Designing a minibinder against a bacterial arsenate reductase

The target is arsenate reductase from a Myxococcales bacterium: MTAPIRFIWKKSCDTCRRYKKQLDAWGVEYISREINADPLEASEIDALIGSRPVKPFLNTRNVVYRDRKLSANPPSKADAVALIAEANNLLKRPILIVDGDYVIGNDLPTAQDLLAK

The starting design is a minibinder of 73 residues: SQQRLREIEAELRELEALHAVFLATRDRIDAFERRFPELGRSREFKRGAKANDAEQERIDNRIYLLRLERRAL

The two are predicted to dock like this:
């Protein structure tokens, strides 16, 4: 049995809603996590990032990214986890996870290719 | 510093309650669009739905900035 496909999204985000509609139209079975209603905790964010680079997970358009000058002062994993736990808007979304392969952000072509495997 | 902390906590309580209201409103918008797709495509409805999403984003960012300020006190 393969691991379930996971989809992390924010329903107030139009891009996330269009992405979700496309997944549903493709008939994809997945477990969704809607982070407005059910925010990610620090331990979940820590596990989500794992040993991967932090930068791809950061929403560079978020006001916190600019306020904390994270471009000039890249956070450690521990700091990034703490910041995202305080404000899930700092997490780039949507995120699709298929058997350990991550599609971060609005990249439906990559998602389609990954799901076709 | 003690007074500022109390101000931050009070504003956070109000913003978190508003966050719940706008989130519930998003659910109602989605349900309405499913039931009445032609009305859901109207410019007036889309404008209102977009305004709700924009307010939710503003509230989330304000909550976060206040949490950061609190942590620095």
């Amino acid at each position: 049995m393969t691991a379930p496909i996971r989809f992390i999204w924010k329903k107030s985000c139009d891009t996330c809603r269009r992405y979700k509609k496309q997944l549903d139209a493709w008939g994809v079975e997945y477990i969704s996590r809607e982070i407005n209603a059910d925010p990610l905790e620090a331990s979940e964010i820590d596990a989500l990032i794992g040993s991967r680079p932090v930068k791809p997970f950061l929403n560079t358009r978020n006001v916190v990214y600019r306020d904390r000058k994270l471009s000039a002062n890249p956070p450690s994993k521990a700091d990034a986890v703490a910041l995202i736990a305080e404000a899930n808007n700092l997490l780039k979304r949507p995120i699709l996870i298929v058997d350990g392969d991550y599609v971060i952000g609005n990249d439906l072509p990559t998602a389609q290719d990954l799901l076709a495997k | 510093s003690q007074q500022r902390l109390r101000e931050i906590e009070a504003e956070l309580r109000e913003l978190e309650a508003l966050h719940a209201v706008f989130l519930a409103t998003r659910d109602r918008i989605d349900a309405f669009e499913r039931r009445f797709p032609e009305l859901g495509r109207s410019r007036e409805f889309k404008r209102g739905a977009k305004a709700n999403d924009a307010e939710q984003e503003r509230i989330d960012n304000r909550i976060y900035l206040l949490r950061l300020e609190r942590r620095a006190l």

The site combines loops and helices of the target. One part is rich in positive charge, with K10, K11, R17 and R93 alongside the polar S12, N36 and N89. Another mixes the nonpolar V63, V64, L83 and A87 with the charged D67, R68 and E86. The binder faces this surface with its first and third helices. Every structure and outcome here is a prediction, and none rests on a binding measurement. Each variant adds a mutation to the best design so far, the incumbent, and is compared with it.

1. What happens when L23A shortens a side chain on the binder's first helix? The modelled interaction gets weaker. The leucine rests against the target's N36 and A37, and with alanine in its place the calculation cannot settle on a reliable complex. Alanine suits a helix well but has only a methyl group to offer, so the likely explanation is that it falls short of this target loop. The starting design remains the incumbent.

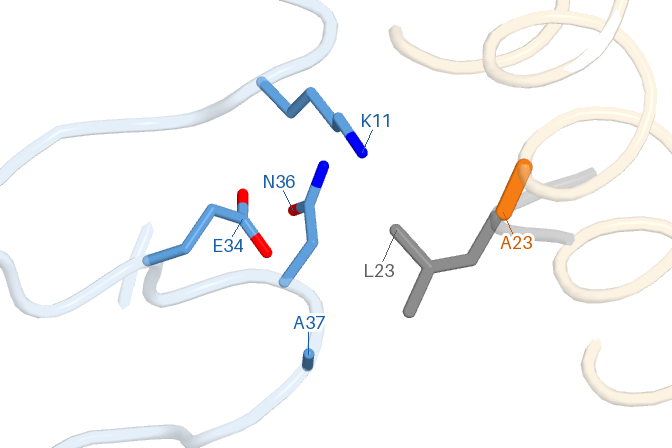
L23A near target K11, E34, N36 and A37, with the old side chain in gray, the new one in orange and target residues in blue. Dashes in these pictures mark polar contacts in a single prediction; a bond that most other predictions lack is treated as absent in the text.

2. How does a charge reversal on the third helix, E44R, fare? The calculation is essentially indifferent. Neither the glutamate nor the arginine keeps up a contact with the target, so the charge at this position presumably has little to act on. The binder keeps E44.

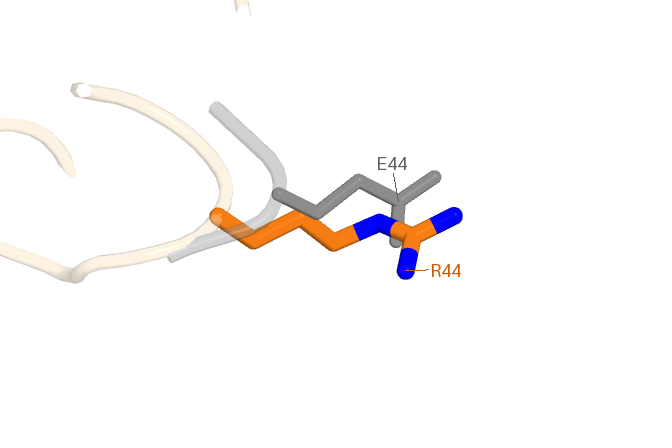
E44R, with no target residue near enough to be shown.

3. What comes of lengthening an acid on the first helix with D30E? The modelled interaction stays about as strong as before. The aspartate only grazes target R17, and the glutamate grazes both K11 and R17. The charges are complementary, but the extra methylene group does not turn proximity into a steady salt bridge, and the mutation is set aside.

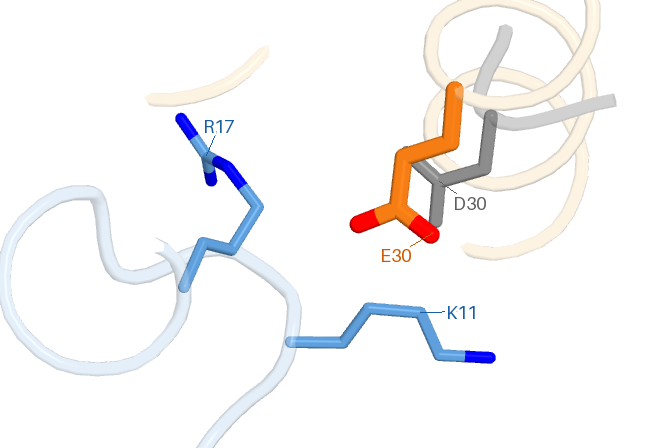
D30E beside target K11 and R17.

4. And if E57M replaces an acid on the third helix with a nonpolar chain of similar length? This variant is disfavored by the calculation. Binder E57 forms salt bridges with target K10 and R93 and a hydrogen bond with N89, whereas the methionine variant yields no trustworthy binding arrangement. Methionine has the reach but no charge, which suggests that this spot needs a carboxylate to answer the target's basic groups. E57 stays.

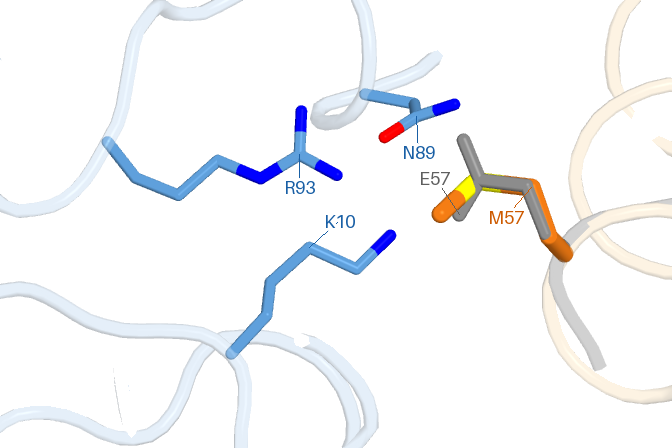
E57M among target K10, N89 and R93.

5. How does methionine do farther along that helix, in L65M? Predicted binding is about unchanged. The leucine merely brushes target V63 and D67, while the longer, more flexible methionine lies against both. Closer contact at this spot apparently adds little, and the incumbent stands.

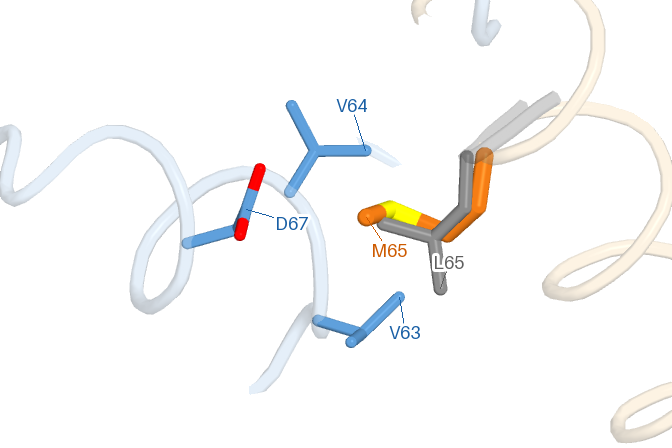
L65M next to target V63, V64 and D67.

6. What does moving a branch point do, as in L68I? The calculation has no real preference between the isomers. The binder's leucine leans on target R68, and the isoleucine meets target V64 and E86 instead. Both are nonpolar and equal in size, so one set of contacts may simply stand in for the other. Leucine is retained.

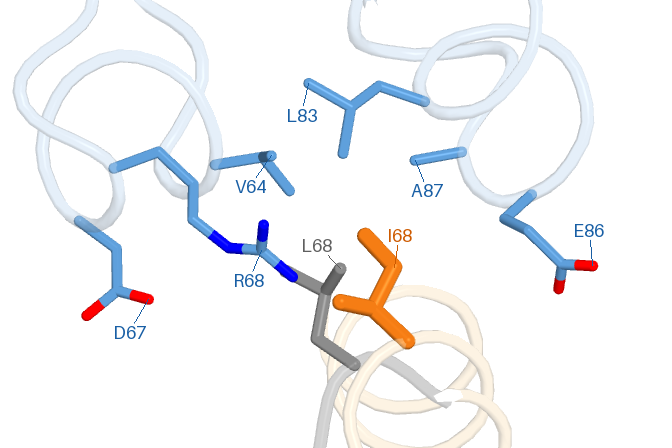
L68I with target V64, D67, R68, L83, E86 and A87.

7. What follows from removing a positive charge with R71L? The modelled interaction holds about level. Binder R71 lies against target E86 and forms a salt bridge with it, but also sits near the like charge of target R68. Leucine keeps the contact with E86 and gives up both the attraction and the repulsion, which may roughly cancel. Nearby, binder Y64 trades its contact with target V64 for one with N89. The mutation is not carried forward.

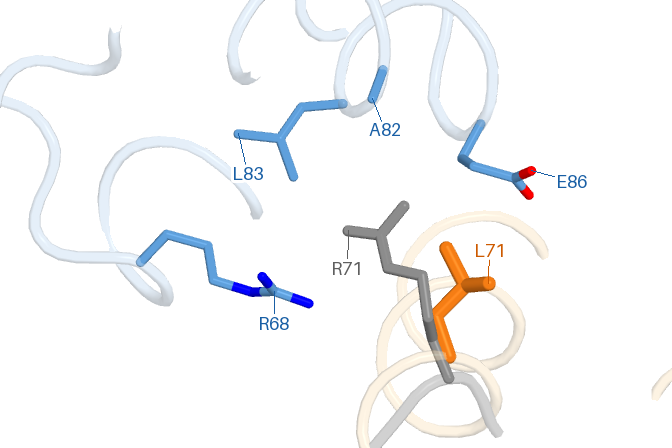
R71L facing target R68, A82, L83 and E86.

8. Does an unbranched chain at the same position, R71M, change the picture? Again the calculation finds little difference. Methionine also rests against target E86 without a salt bridge, and this time binder Y64 loses its own contact with E86. Together with the leucine result, this suggests that the arginine's charge brings little net benefit. The incumbent keeps R71.

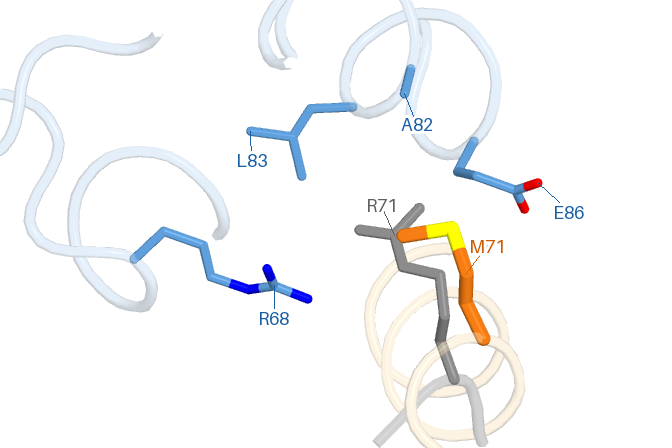
R71M facing target R68, A82, L83 and E86.

9. What about the large aromatic ring introduced by L65W? It leaves the modelled interaction much as it was. Tryptophan lies against target D67, where leucine has only glancing contact with V63 and D67. Since leucine, methionine and tryptophan all fare alike, this position probably has room to spare and little to gain from filling it. The starting design is still the incumbent.

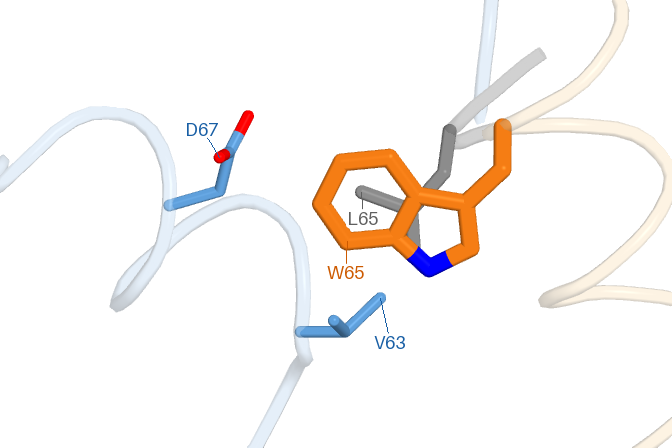
L65W next to target V63 and D67.

10. How does the third helix take D53H, an exchange of a carboxylate for an imidazole ring? The modelled interaction gets weaker. Binder D53 sits against target S12 and forms a salt bridge with R17; with histidine, no dependable complex emerges. Histidine is bulkier and mostly uncharged at neutral pH, so the lost pairing with R17 is a plausible cause, although a poor fit could contribute. The aspartate stays.

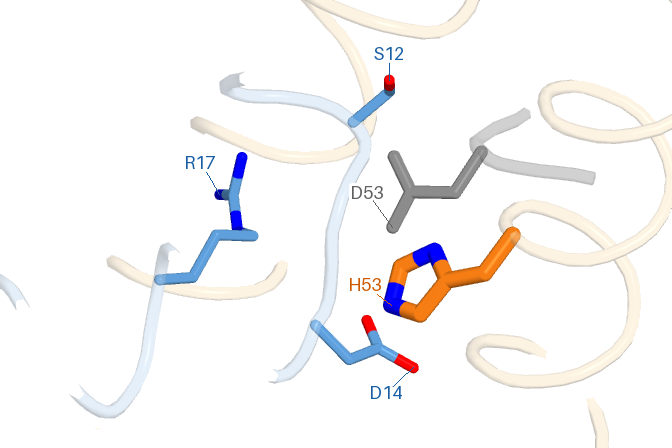
D53H near target S12, D14 and R17.

11. What happens when R26N puts a short, neutral amide on the first helix? The calculation disfavors it. Binder R26 lies along target K11 and R17, despite sharing their charge, and the asparagine variant cannot be placed on the target with any assurance. The arginine's long chain may supply contact that outweighs its repulsion from R17, and asparagine is also a poorer helix former. A like charge nearby is therefore not enough to show that a residue should go, and R26 is kept.

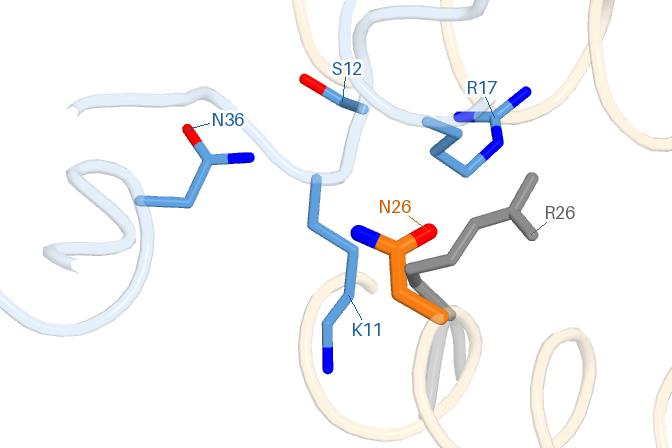
R26N with target K11, S12, R17 and N36.

12. What is the effect of trading an aromatic ring for a flexible amide in Y64Q? The modelled interaction gets stronger. The binder's tyrosine rests against target V64, E86 and A87. Glutamine keeps the contact with A87, adds one with N89 and forms a hydrogen bond with N62. Around it, binder L68 shifts from target R68 to E86, and binder E57 loses its salt bridge with R93. A slim polar chain seems to suit these neighboring asparagines better than the ring does, enough to outweigh the losses. The Y64Q variant becomes the incumbent.

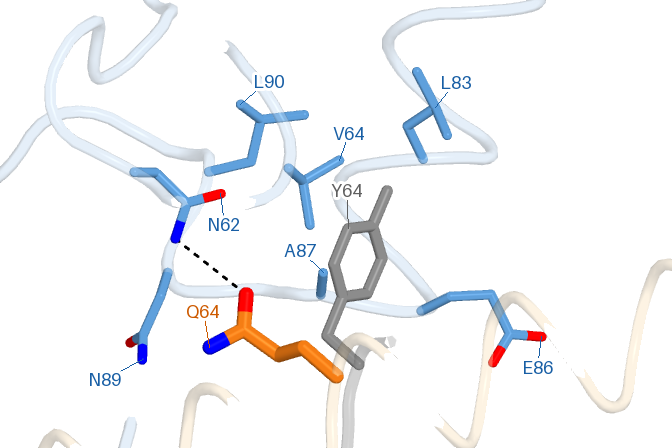
Y64Q among target N62, V64, L83, E86, A87, N89 and L90.

13. On this background, how does R71Y fare? It is neither favored nor disfavored by the calculation. In the incumbent, binder R71 only skims target A82 and E86, and the tyrosine settles against E86. Elsewhere, hydrogen bonds appear from binder Q56 to target S12 and from binder D60 to target N89, while binder L68 loses touch with L83. These shifts bring no net predicted gain, and position 71 once more looks tolerant. The incumbent is unchanged.

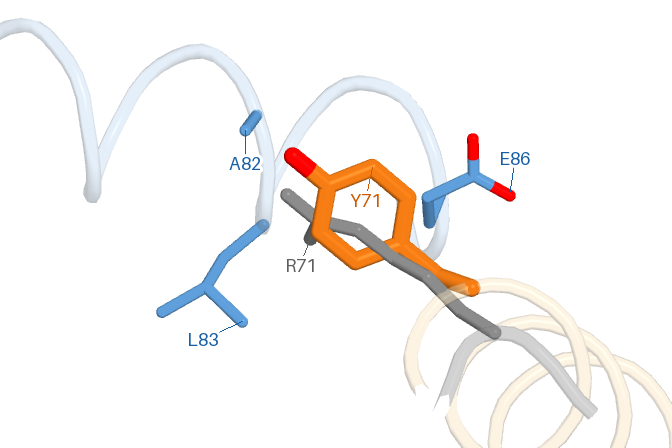
R71Y facing target A82, L83 and E86.

14. What does an extra methylene group do in D60E? The modelled interaction gets much stronger. The aspartate forms a salt bridge with target K10; the glutamate preserves it and adds hydrogen bonds to N36 and N89. Binder Q56 now hydrogen-bonds to target S12, which it previously just lay against, and also to N36, while binder E57 regains its salt bridge with R93. The charge is the same, so the gain probably comes from reach, with the longer chain drawing a polar network together. The same substitution does little at position 30, where no steady bond results. D60E/Y64Q is the new incumbent.

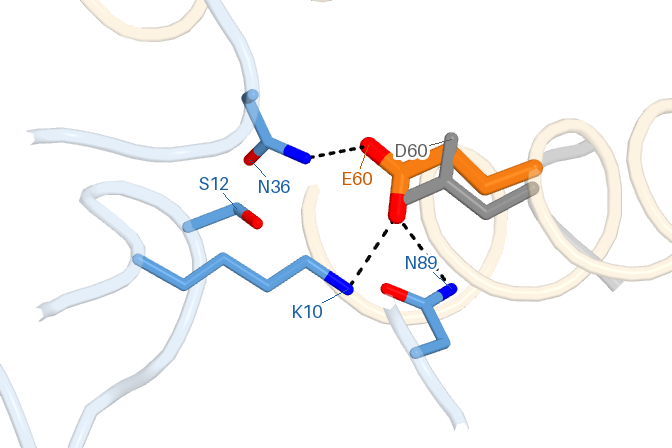
D60E among target K10, S12, N36 and N89.

15. Back on the first helix, what does L23K bring? Predicted binding is about the same. Lysine lies against target N36 just as the incumbent's leucine does, though the hydrogen bond from binder Q56 to target S12 disappears. Set beside the alanine result, obtained on the starting design, this suggests that the position needs enough hydrocarbon length to reach the loop and can accept a charged tip. L23 is retained.

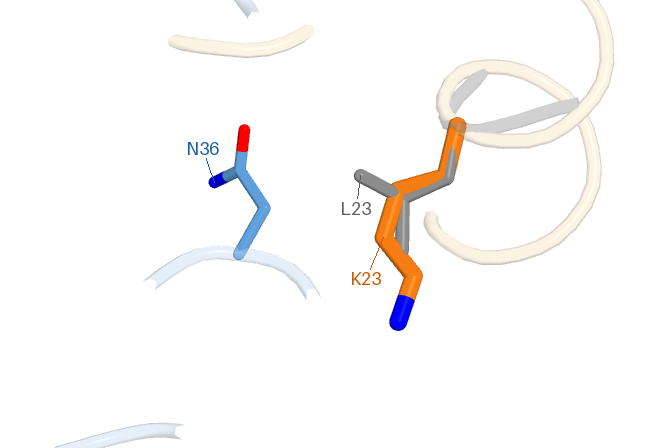
L23K beside target N36.

16. How does the calculation respond to N52H on the third helix? It favors the variant. Neither asparagine nor histidine holds a steady contact with the target. Elsewhere, binder L23 regains its contact with target A37, and binder Q56 loses its hydrogen bond to S12. These contacts do not explain the gain, which may be an indirect effect on how the binder's helices sit. N52H joins the incumbent.

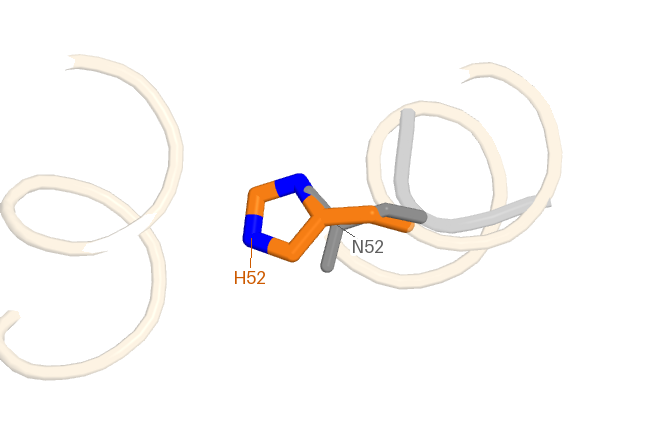
N52H, with no target residue near enough to be shown.

The best design overall is N52H/D60E/Y64Q, which has a confidently predicted interface and a much stronger modelled interaction than the starting design: SQQRLREIEAELRELEALHAVFLATRDRIDAFERRFPELGRSREFKRGAKAHDAEQERIENRIQLLRLERRAL

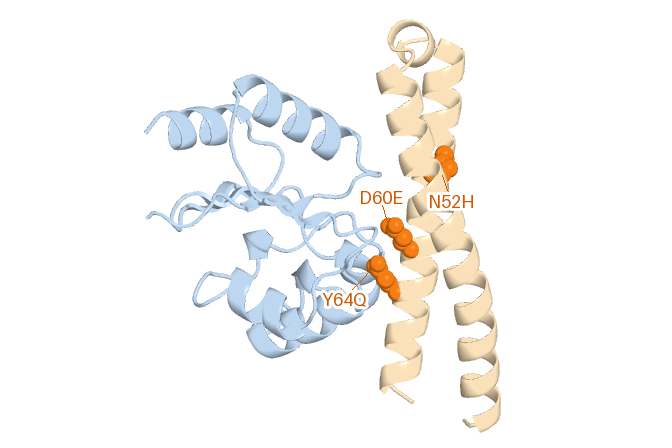
The whole final complex, with the target in pale blue, the binder in pale orange and the side chains that differ from the start as orange spheres.

What, then, does this target want from a binder? Above all, the predictions favor acids on the third helix facing its basic residues: binder D53 for target R17, E57 for K10 and R93, and at position 60 a glutamate long enough to join K10 with N36 and N89. On the first helix, binder D27 pairs with target K11, although no variant tests it. At binder position 64 the calculation prefers glutamine to tyrosine, and in the final model that amide lies against target A87 and N89 and hydrogen-bonds to the backbone of N89, which binder N61 also engages. Histidine is favored at position 52, for reasons that remain unclear.

The predictions also favor long side chains on the binder's first helix: leucine or lysine at 23 against target N36, and arginine at 26 along target K11 and R17. Binder L65, L68 and R71 cover target V63, V64, L83 and E86, but the substitutions tried there make little predicted difference, as do those at 30 and 44. The changes to avoid, on this computed evidence, are shortening the binder's side chains at 23 or 26 and giving up the negative charge at 53 or 57.